Substitutions in a minibinder against an ABC transporter from Pseudomonadota

Target sequence, which may represent one domain of the transporter: MGPGTSATGSPVADLVVSALGKSFEPGTPVLSNVHFQVATGQRVALIGANGAGKSTLLRCCMHLIRPDAGEVRLFGTPLGGLDAQALRRLRAQVGFVFQKHNLVPRLSALSNVLHGALPRAPLARAWLQSLAPAALREEAMLCLERVGLTHIALRRADKLSGGQSQRVAVARALMQRPRLIVADEPAASLDPVAGDEVMSLFSGLVKDEGLTMVFTSHDLVHAVKYADRVIALQRGEIVLDALSHEIDVAELRALYA

Starting minibinder, 63 residues: ESMKVLMFKEVVEAVIDSGEAGTKDGQEQVEQIRLYLKFYIDDSDDEESDVKQIDRIYDKFKQ

The site centers on a target loop running from Phe98 to Arg106, with neighbors that include Arg91, Val94, Phe96, His115, Pro119, Trp127, Arg172 and Gln176. The binder's first helix lies along the target's Val104, Pro105, Arg106 and Trp127, and its second runs from the target's Lys100 past Phe98 toward Arg91. All structures and outcomes described here are computed, and none comes from an experiment. Each variant is made from and compared with the baseline, the best design up to that point.

I41L changes a residue in the binder loop after the second helix, where Ile41 has no consistent contact with the target. Predicted binding is about the same, and the starting design remains the baseline. Leu41 only grazes the target's Arg91, while the binder's Asp42 picks up a contact with target Ala84. Exchanging similarly sized hydrocarbon side chains seems to matter little here.

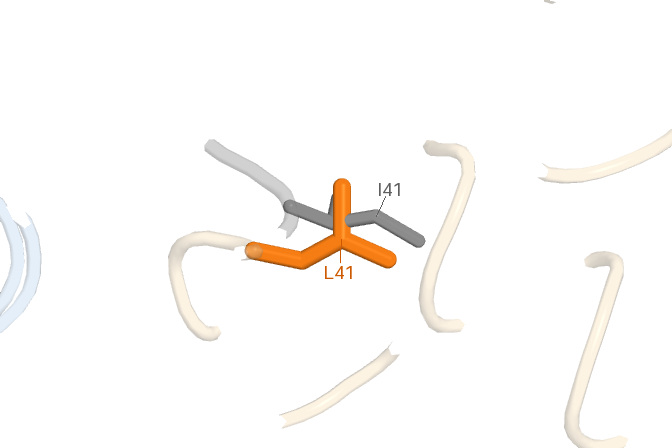
Close-up of I41L, with the old side chain gray and the new one orange; target residues, blue in other close-ups, are too distant to be drawn. Here and below, any dashes link polar atoms that lie close in one sampled model; the text counts only contacts that most of the models share.

Y40A removes a ring from the second helix. Tyr40 rests against the target's Arg91, Pro119 and Gln176, and hydrogen bonds to Gln176 and the Val94 backbone. The variant is predicted to bind more weakly and is set aside. It cannot be placed reliably on the target, so its contacts are unknown, but alanine can supply neither the ring's surface nor its hydroxyl.

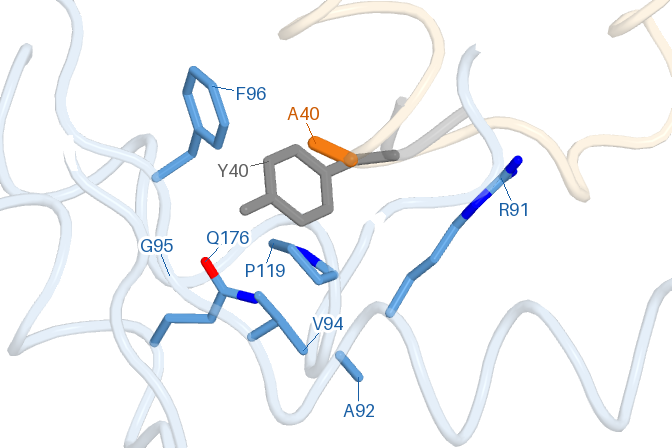
Y40A among target residues including Arg91, Val94, Pro119 and Gln176.

One helical turn earlier, Y36S replaces a tyrosine that lies against the target's Phe98 and Arg172. The predicted effect is negative, and Tyr36 stays. No dependable bound arrangement emerges for this variant either. A tyrosine ring suits both an aromatic neighbor and the flat, charged end of an arginine, and serine is probably too short to reach them.

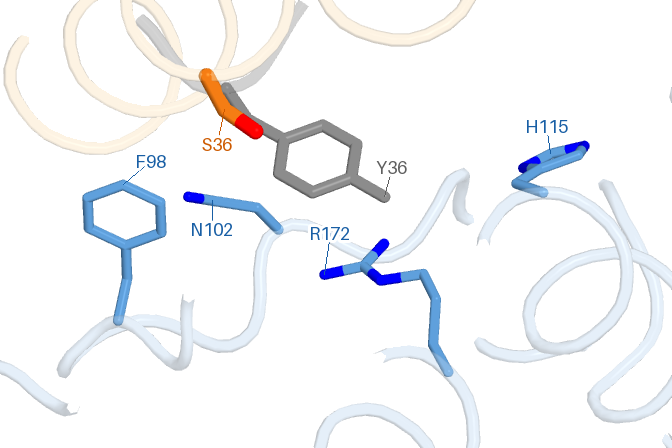
Y36S with the target's Phe98, Asn102, His115 and Arg172.

I33M alters a second-helix residue that touches Asn102 in the target's central loop. The result is a predicted gain, and I33M enters the baseline. Met33 still touches Asn102, and the binder's Met7 adds a contact with target Leu118. A flexible side chain without isoleucine's branch near the backbone may let the helices settle better, though the local contacts do not explain the gain.

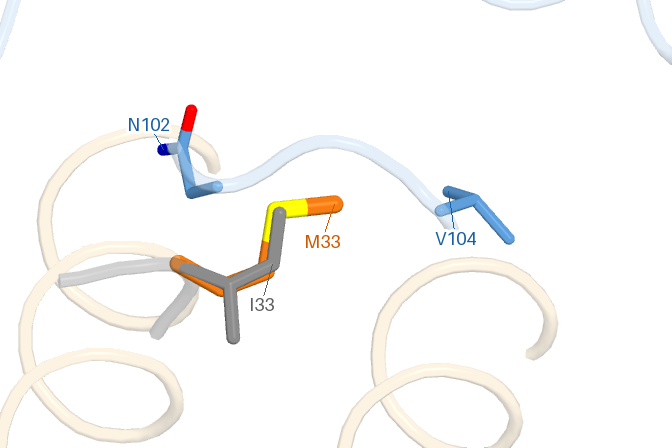
I33M beside the target's Asn102 and Val104.

M7Y/Y40Q changes both helices. Met7, in the first, contacts the target's Val104, His115, Leu118 and Trp127. Tyr40 in this baseline also reaches target Ala92 and hydrogen bonds to the Phe96 backbone. The pair brings a large predicted loss and is dropped. Tyr7 meets the target's Val104, Leu107 and His115, with a hydrogen bond to the last, while Gln40 retains only Pro119. The binder's Met3 also loses target Leu118. The missing Tyr40 hydrogen bonds are a likely cause, but neither substitution is tested alone.

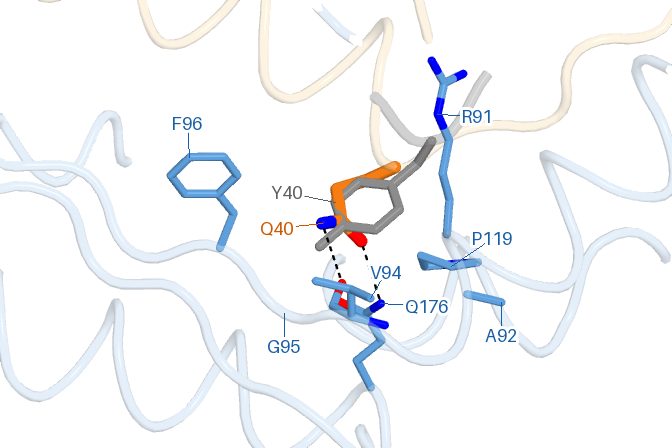
Y40Q with target residues including Arg91, Phe96, Pro119 and Gln176.

M33H puts a polar ring in place of the methionine next to target Asn102. Binding is computed to be essentially unchanged, so Met33 stays. His33 keeps the contact and adds a hydrogen bond to the Asn102 backbone, while the binder's Gln32 loses its own backbone hydrogen bond to that residue. One bond may simply offset the other.

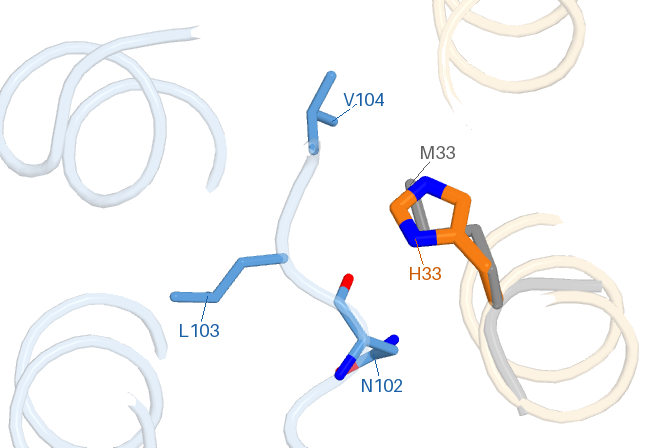
M33H alongside the target's Asn102, Leu103 and Val104.

Q32V/Y40E replaces two second-helix residues. Gln32 touches the target's Phe98 and Lys100 and hydrogen bonds to that loop, and Tyr40 bonds to the target's Val94, Phe96 and Gln176. The combination is computed to be strongly unfavorable and is not kept. The variant has no trustworthy modelled position on the target. Glutamate would put a charge where a neutral ring sits, which is probably costly, although the valine may contribute too.

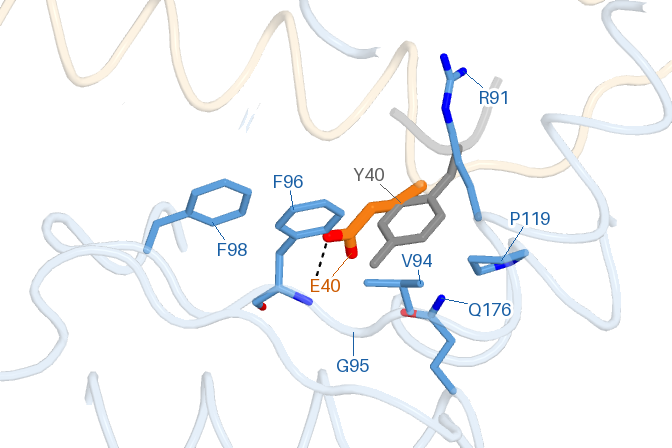
Y40E with target residues including Arg91, Val94, Phe96 and Gln176.

I41A shortens the loop isoleucine, which in this baseline just brushes the target's Arg88. This variant is predicted to bind more tightly, and the baseline now carries I33M/I41A. Ala41 makes only glancing contact with the target's Arg88 and Arg91, so the contacts offer no clear explanation. A small side chain may leave the neighboring Tyr40 freer to seat itself.

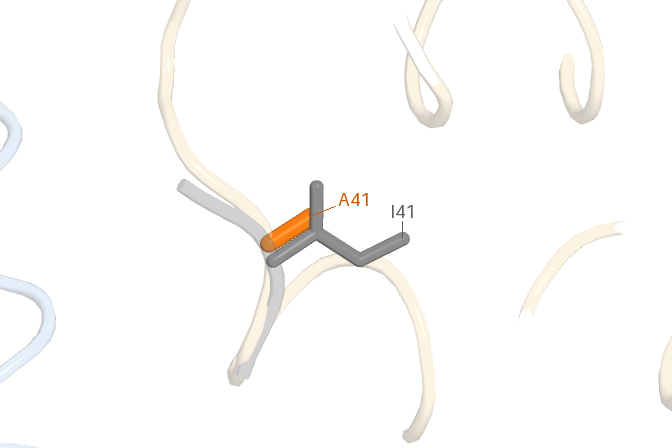
I41A, with no target residue near enough to be drawn.

F39A removes a second-helix ring that nestles among the target's Met62, Leu64, Arg91, Val94 and Phe96. The substitution is expected to hurt, and Phe39 is retained. Ala39 keeps the backbone hydrogen bond to Arg91 and still touches Leu64 and Phe96, but no longer reaches Met62 or Val94. A methyl group probably leaves this largely hydrophobic patch underfilled.

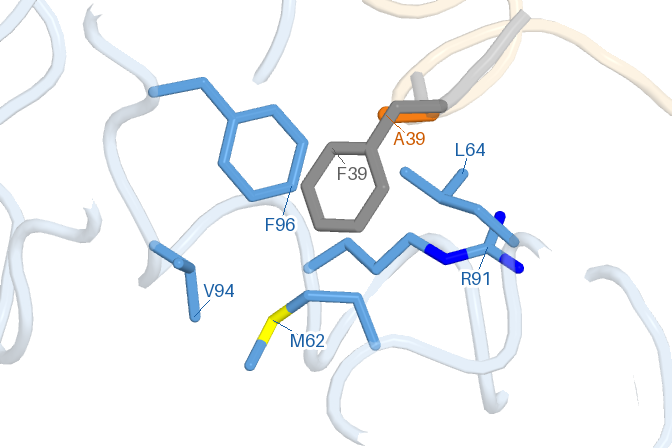
F39A among the target's Met62, Leu64, Arg91, Val94 and Phe96.

E1M changes the binder's first residue, which has no lasting contact with the target. The predicted effect is neutral, and the baseline stands. Met1 is equally detached, which probably explains the indifference, although a contact appears elsewhere between binder Glu28 and target Lys100.

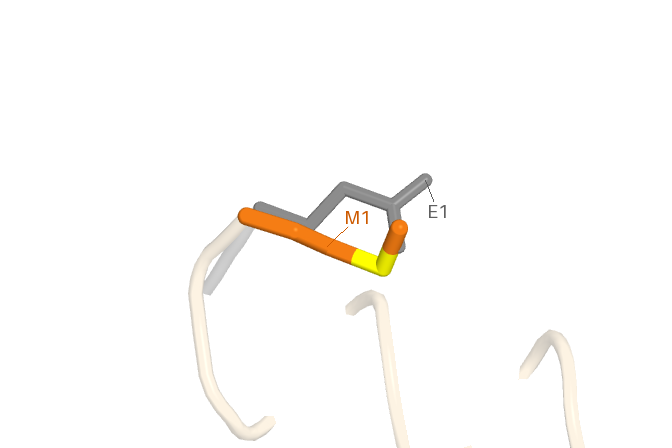
E1M, with no target residue within drawing distance.

K4Y/M7I changes neighboring turns of the first helix. Lys4 has no regular partner, while Met7 lies against the target's Val104, His115, Leu118 and Trp127. The predicted effect is positive, and both substitutions join the baseline. Tyr4 now covers Leu118, and Ile7 keeps His115 and Trp127. Farther away, the binder's Asp25 and Glu28 gain salt bridges to target Lys100, and Met33 reaches target Leu103. The pair may cover this hydrophobic surface better, but the credit cannot be assigned to either one.

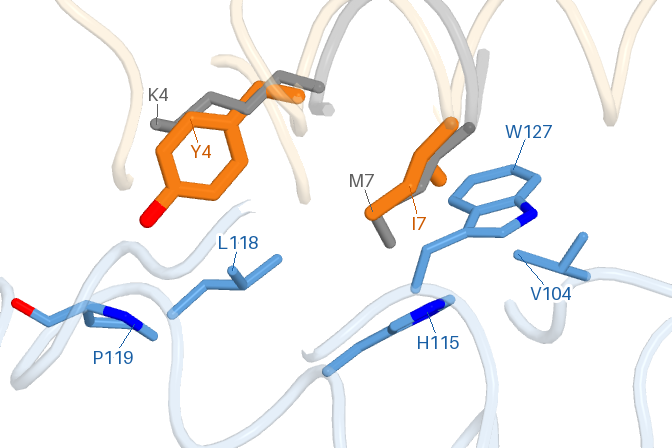
K4Y/M7I with the target's Val104, His115, Leu118, Pro119 and Trp127.

D17N/Y40W neutralizes a first-helix aspartate that forms a salt bridge with target Arg106, and enlarges the ring lying against the target's Arg91, Pro119 and Gln176. The variant is predicted to bind far more weakly and is discarded. Asn17 hardly reaches Arg106. Trp40 still fits against the target and hydrogen bonds to the Arg91 and Val94 backbones, but lacks tyrosine's bonds to Phe96 and Gln176. Contacts also shift along both helices, and binder Asp25 loses its salt bridge to target Lys100. The lost charge pairing, the bulkier ring or both could be responsible.

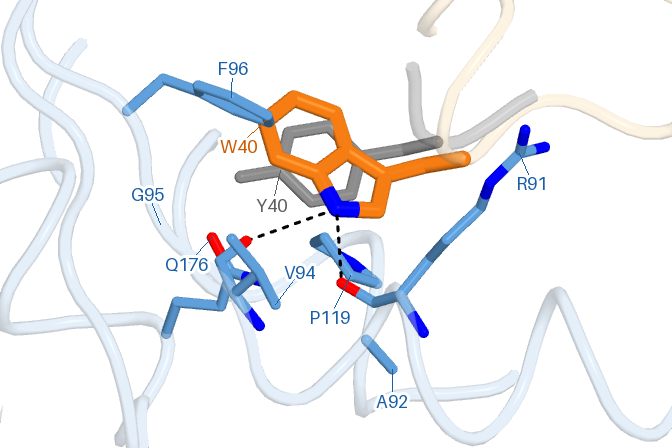
Y40W with target residues including Arg91, Val94, Phe96 and Gln176.

I7Q/L35E makes two hydrophobic positions polar. Ile7 touches the target's His115 and Trp127, and Leu35, in the second helix, touches target Phe98. There is no clear predicted gain or loss, so neither is carried forward. Gln7 keeps its predecessor's partners, adds target Val104 and hydrogen bonds to His115. Glu35 keeps Phe98, reaches target Leu64 and forms a salt bridge with target Arg59. These polar interactions may only repay the cost of taking the side chains out of water, and the binder's Met33 and Tyr40 also lose some contact.

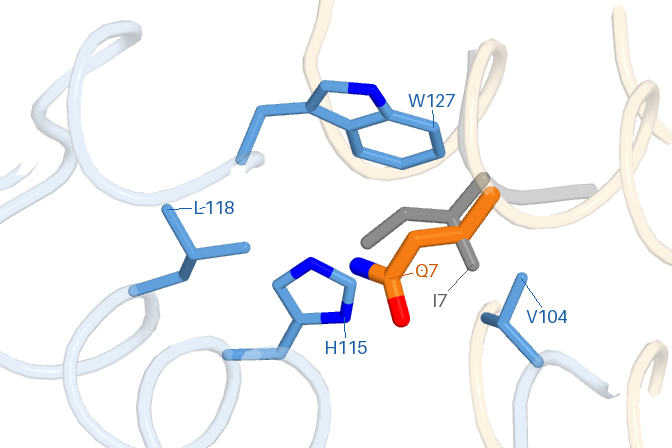
I7Q with the target's Val104, His115, Leu118 and Trp127.

K38R exchanges positive side chains at a second-helix position that only skims the target's Arg91. Predicted binding holds level, and Lys38 stays. Arg38 is just as peripheral, so the target probably sees little difference.

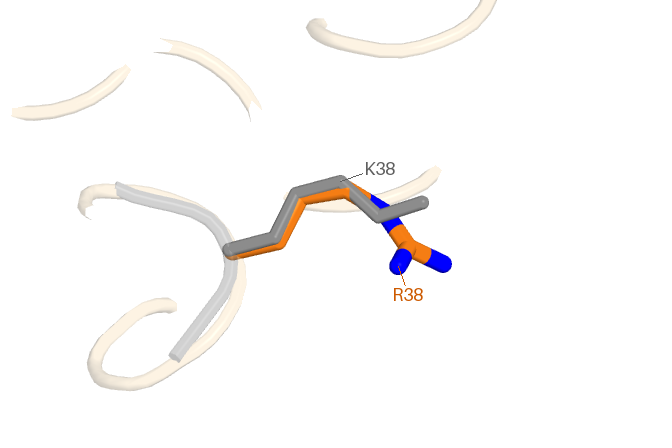
K38R, with no target residue close enough to appear.

L6K/L35E pairs the same glutamate with a lysine in the first helix. Leu6 makes marginal contact with target Trp127, and Leu35 lies against target Phe98. The pair is computed to be about neutral, leaving the baseline as it is. Lys6 finds no stable partner, and Glu35 again forms its salt bridge with target Arg59. Meanwhile the binder's Met3, Ile7 and Glu10 all lose contact with Trp127, which may cancel any benefit from the bridge.

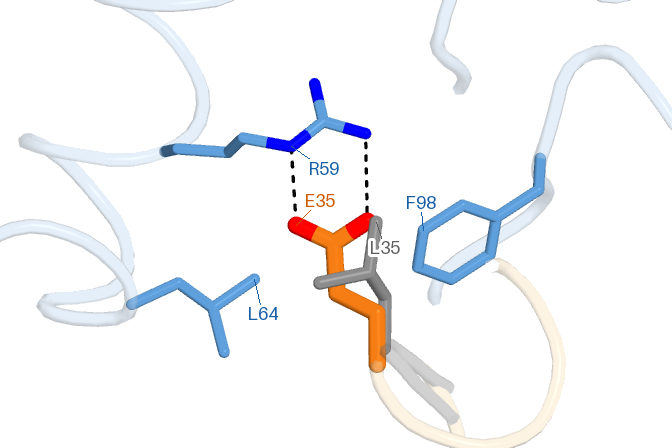
L35E with the target's Arg59, Leu64 and Phe98.

I7V/V11G trims two first-helix residues: Ile7, against the target's His115 and Trp127, and Val11, against its Val104. The outcome is a predicted loss, and the pair is not adopted. Val7 keeps the same partners, but Gly11 scarcely meets Val104. Among other shifts, binder Tyr36 loses a hydrogen bond to target Arg172. Glycine is a plausible cause, since it removes a hydrophobic contact and tends to destabilize helices, but its effect is not isolated.

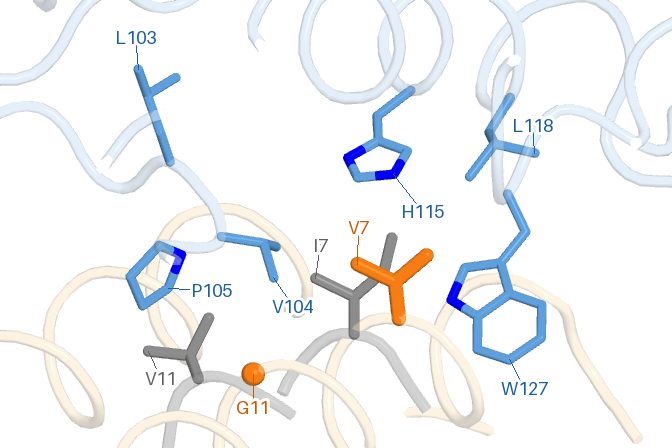
I7V/V11G with target residues including Val104, His115 and Trp127.

A41W places a large ring at the loop position where alanine lightly touches target Arg88. It is computed to be unfavorable, and Ala41 remains. Trp41 does reach the target's Leu118 and Pro119. However, alongside a few new contacts elsewhere, the binder's Met3 and Glu10 lose target Trp127, and Asp25 loses its salt bridge to target Lys100. The ring may win its contacts by nudging the rest of the binder out of place, consistent with alanine also outranking isoleucine here.

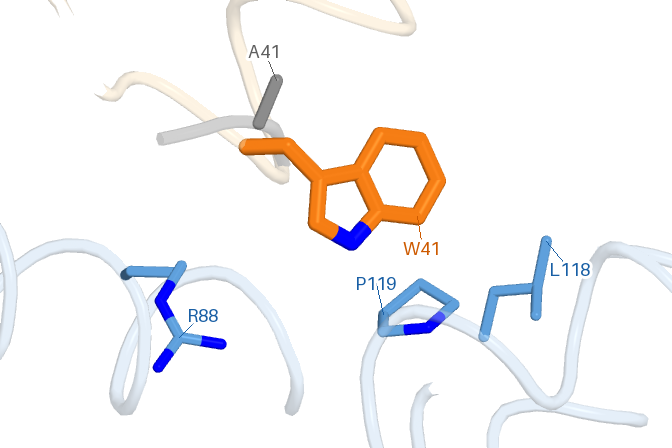
A41W with the target's Arg88, Leu118 and Pro119.

S44D adds a negative charge farther along the binder loop, where Ser44 grazes target Ala84. Little change in binding is expected, and the baseline is kept. Asp44 has no persistent contact, suggesting that the position lies outside the working interface. The binder's Ile7 and Glu10 lose contact with target Trp127 without an evident penalty.

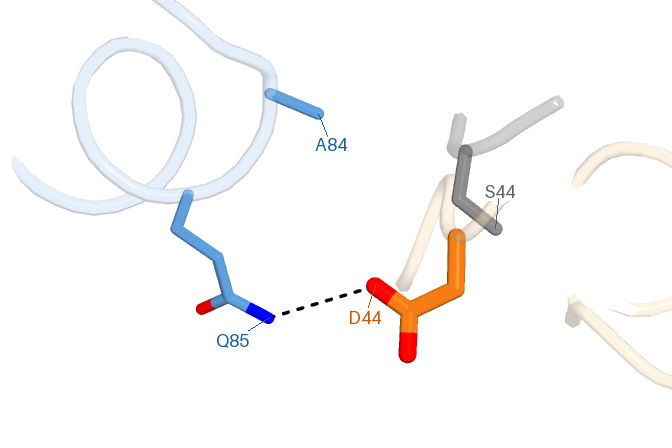
S44D near the target's Ala84 and Gln85.

The best design overall carries K4Y/M7I/I33M/I41A. It shows a large predicted gain over the start, and its interface is modelled with confidence.

Final sequence: ESMYVLIFKEVVEAVIDSGEAGTKDGQEQVEQMRLYLKFYADDSDDEESDVKQIDRIYDKFKQ

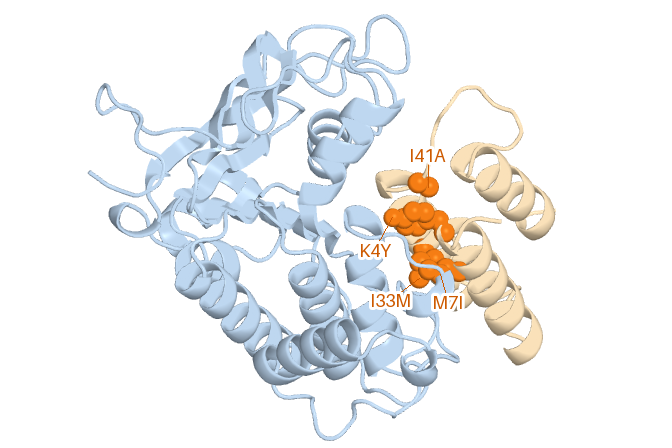
The whole final complex, with the target pale blue, the binder pale orange and the side chains that differ from the start shown as orange spheres.

The predictions favor a binder with an aromatic cluster on its second helix. Tyr36 lies against the target's Phe98 and Arg172, Phe39 fills the target patch around Met62, Leu64 and Phe96, and Tyr40 combines ring contacts with hydrogen bonds to the target's Gln176 and the backbone of Val94 and Phe96. Shrinking any of these rings gives a predicted loss. Every variant lacking Tyr40 fares worse, although the glutamine, glutamate and tryptophan versions each carry a second substitution. At binder position 33, next to target Asn102, methionine is favored over isoleucine, and histidine does about as well as methionine.

On the first helix, the favored arrangement has Tyr4 and Ile7 together, with Met3 and Val11, covering the target's Leu118, His115, Trp127 and Val104. Position 7 appears to tolerate glutamine, at least alongside Glu35. Acidic binder residues complement the target's basic loop, Glu10 and Asp17 at Arg106 and Asp25 and Glu28 at Lys100, though no variant isolates their worth. In the binder loop, position 41 does best as a small residue.

The predictions argue against replacing the second-helix rings, adding bulk at position 41 or trimming positions 7 and 11 together. The substitutions tried at the binder's peripheral positions 1, 38 and 44 make little difference, and an extra salt bridge or hydrogen bond need not improve predicted binding when other contacts slip in exchange.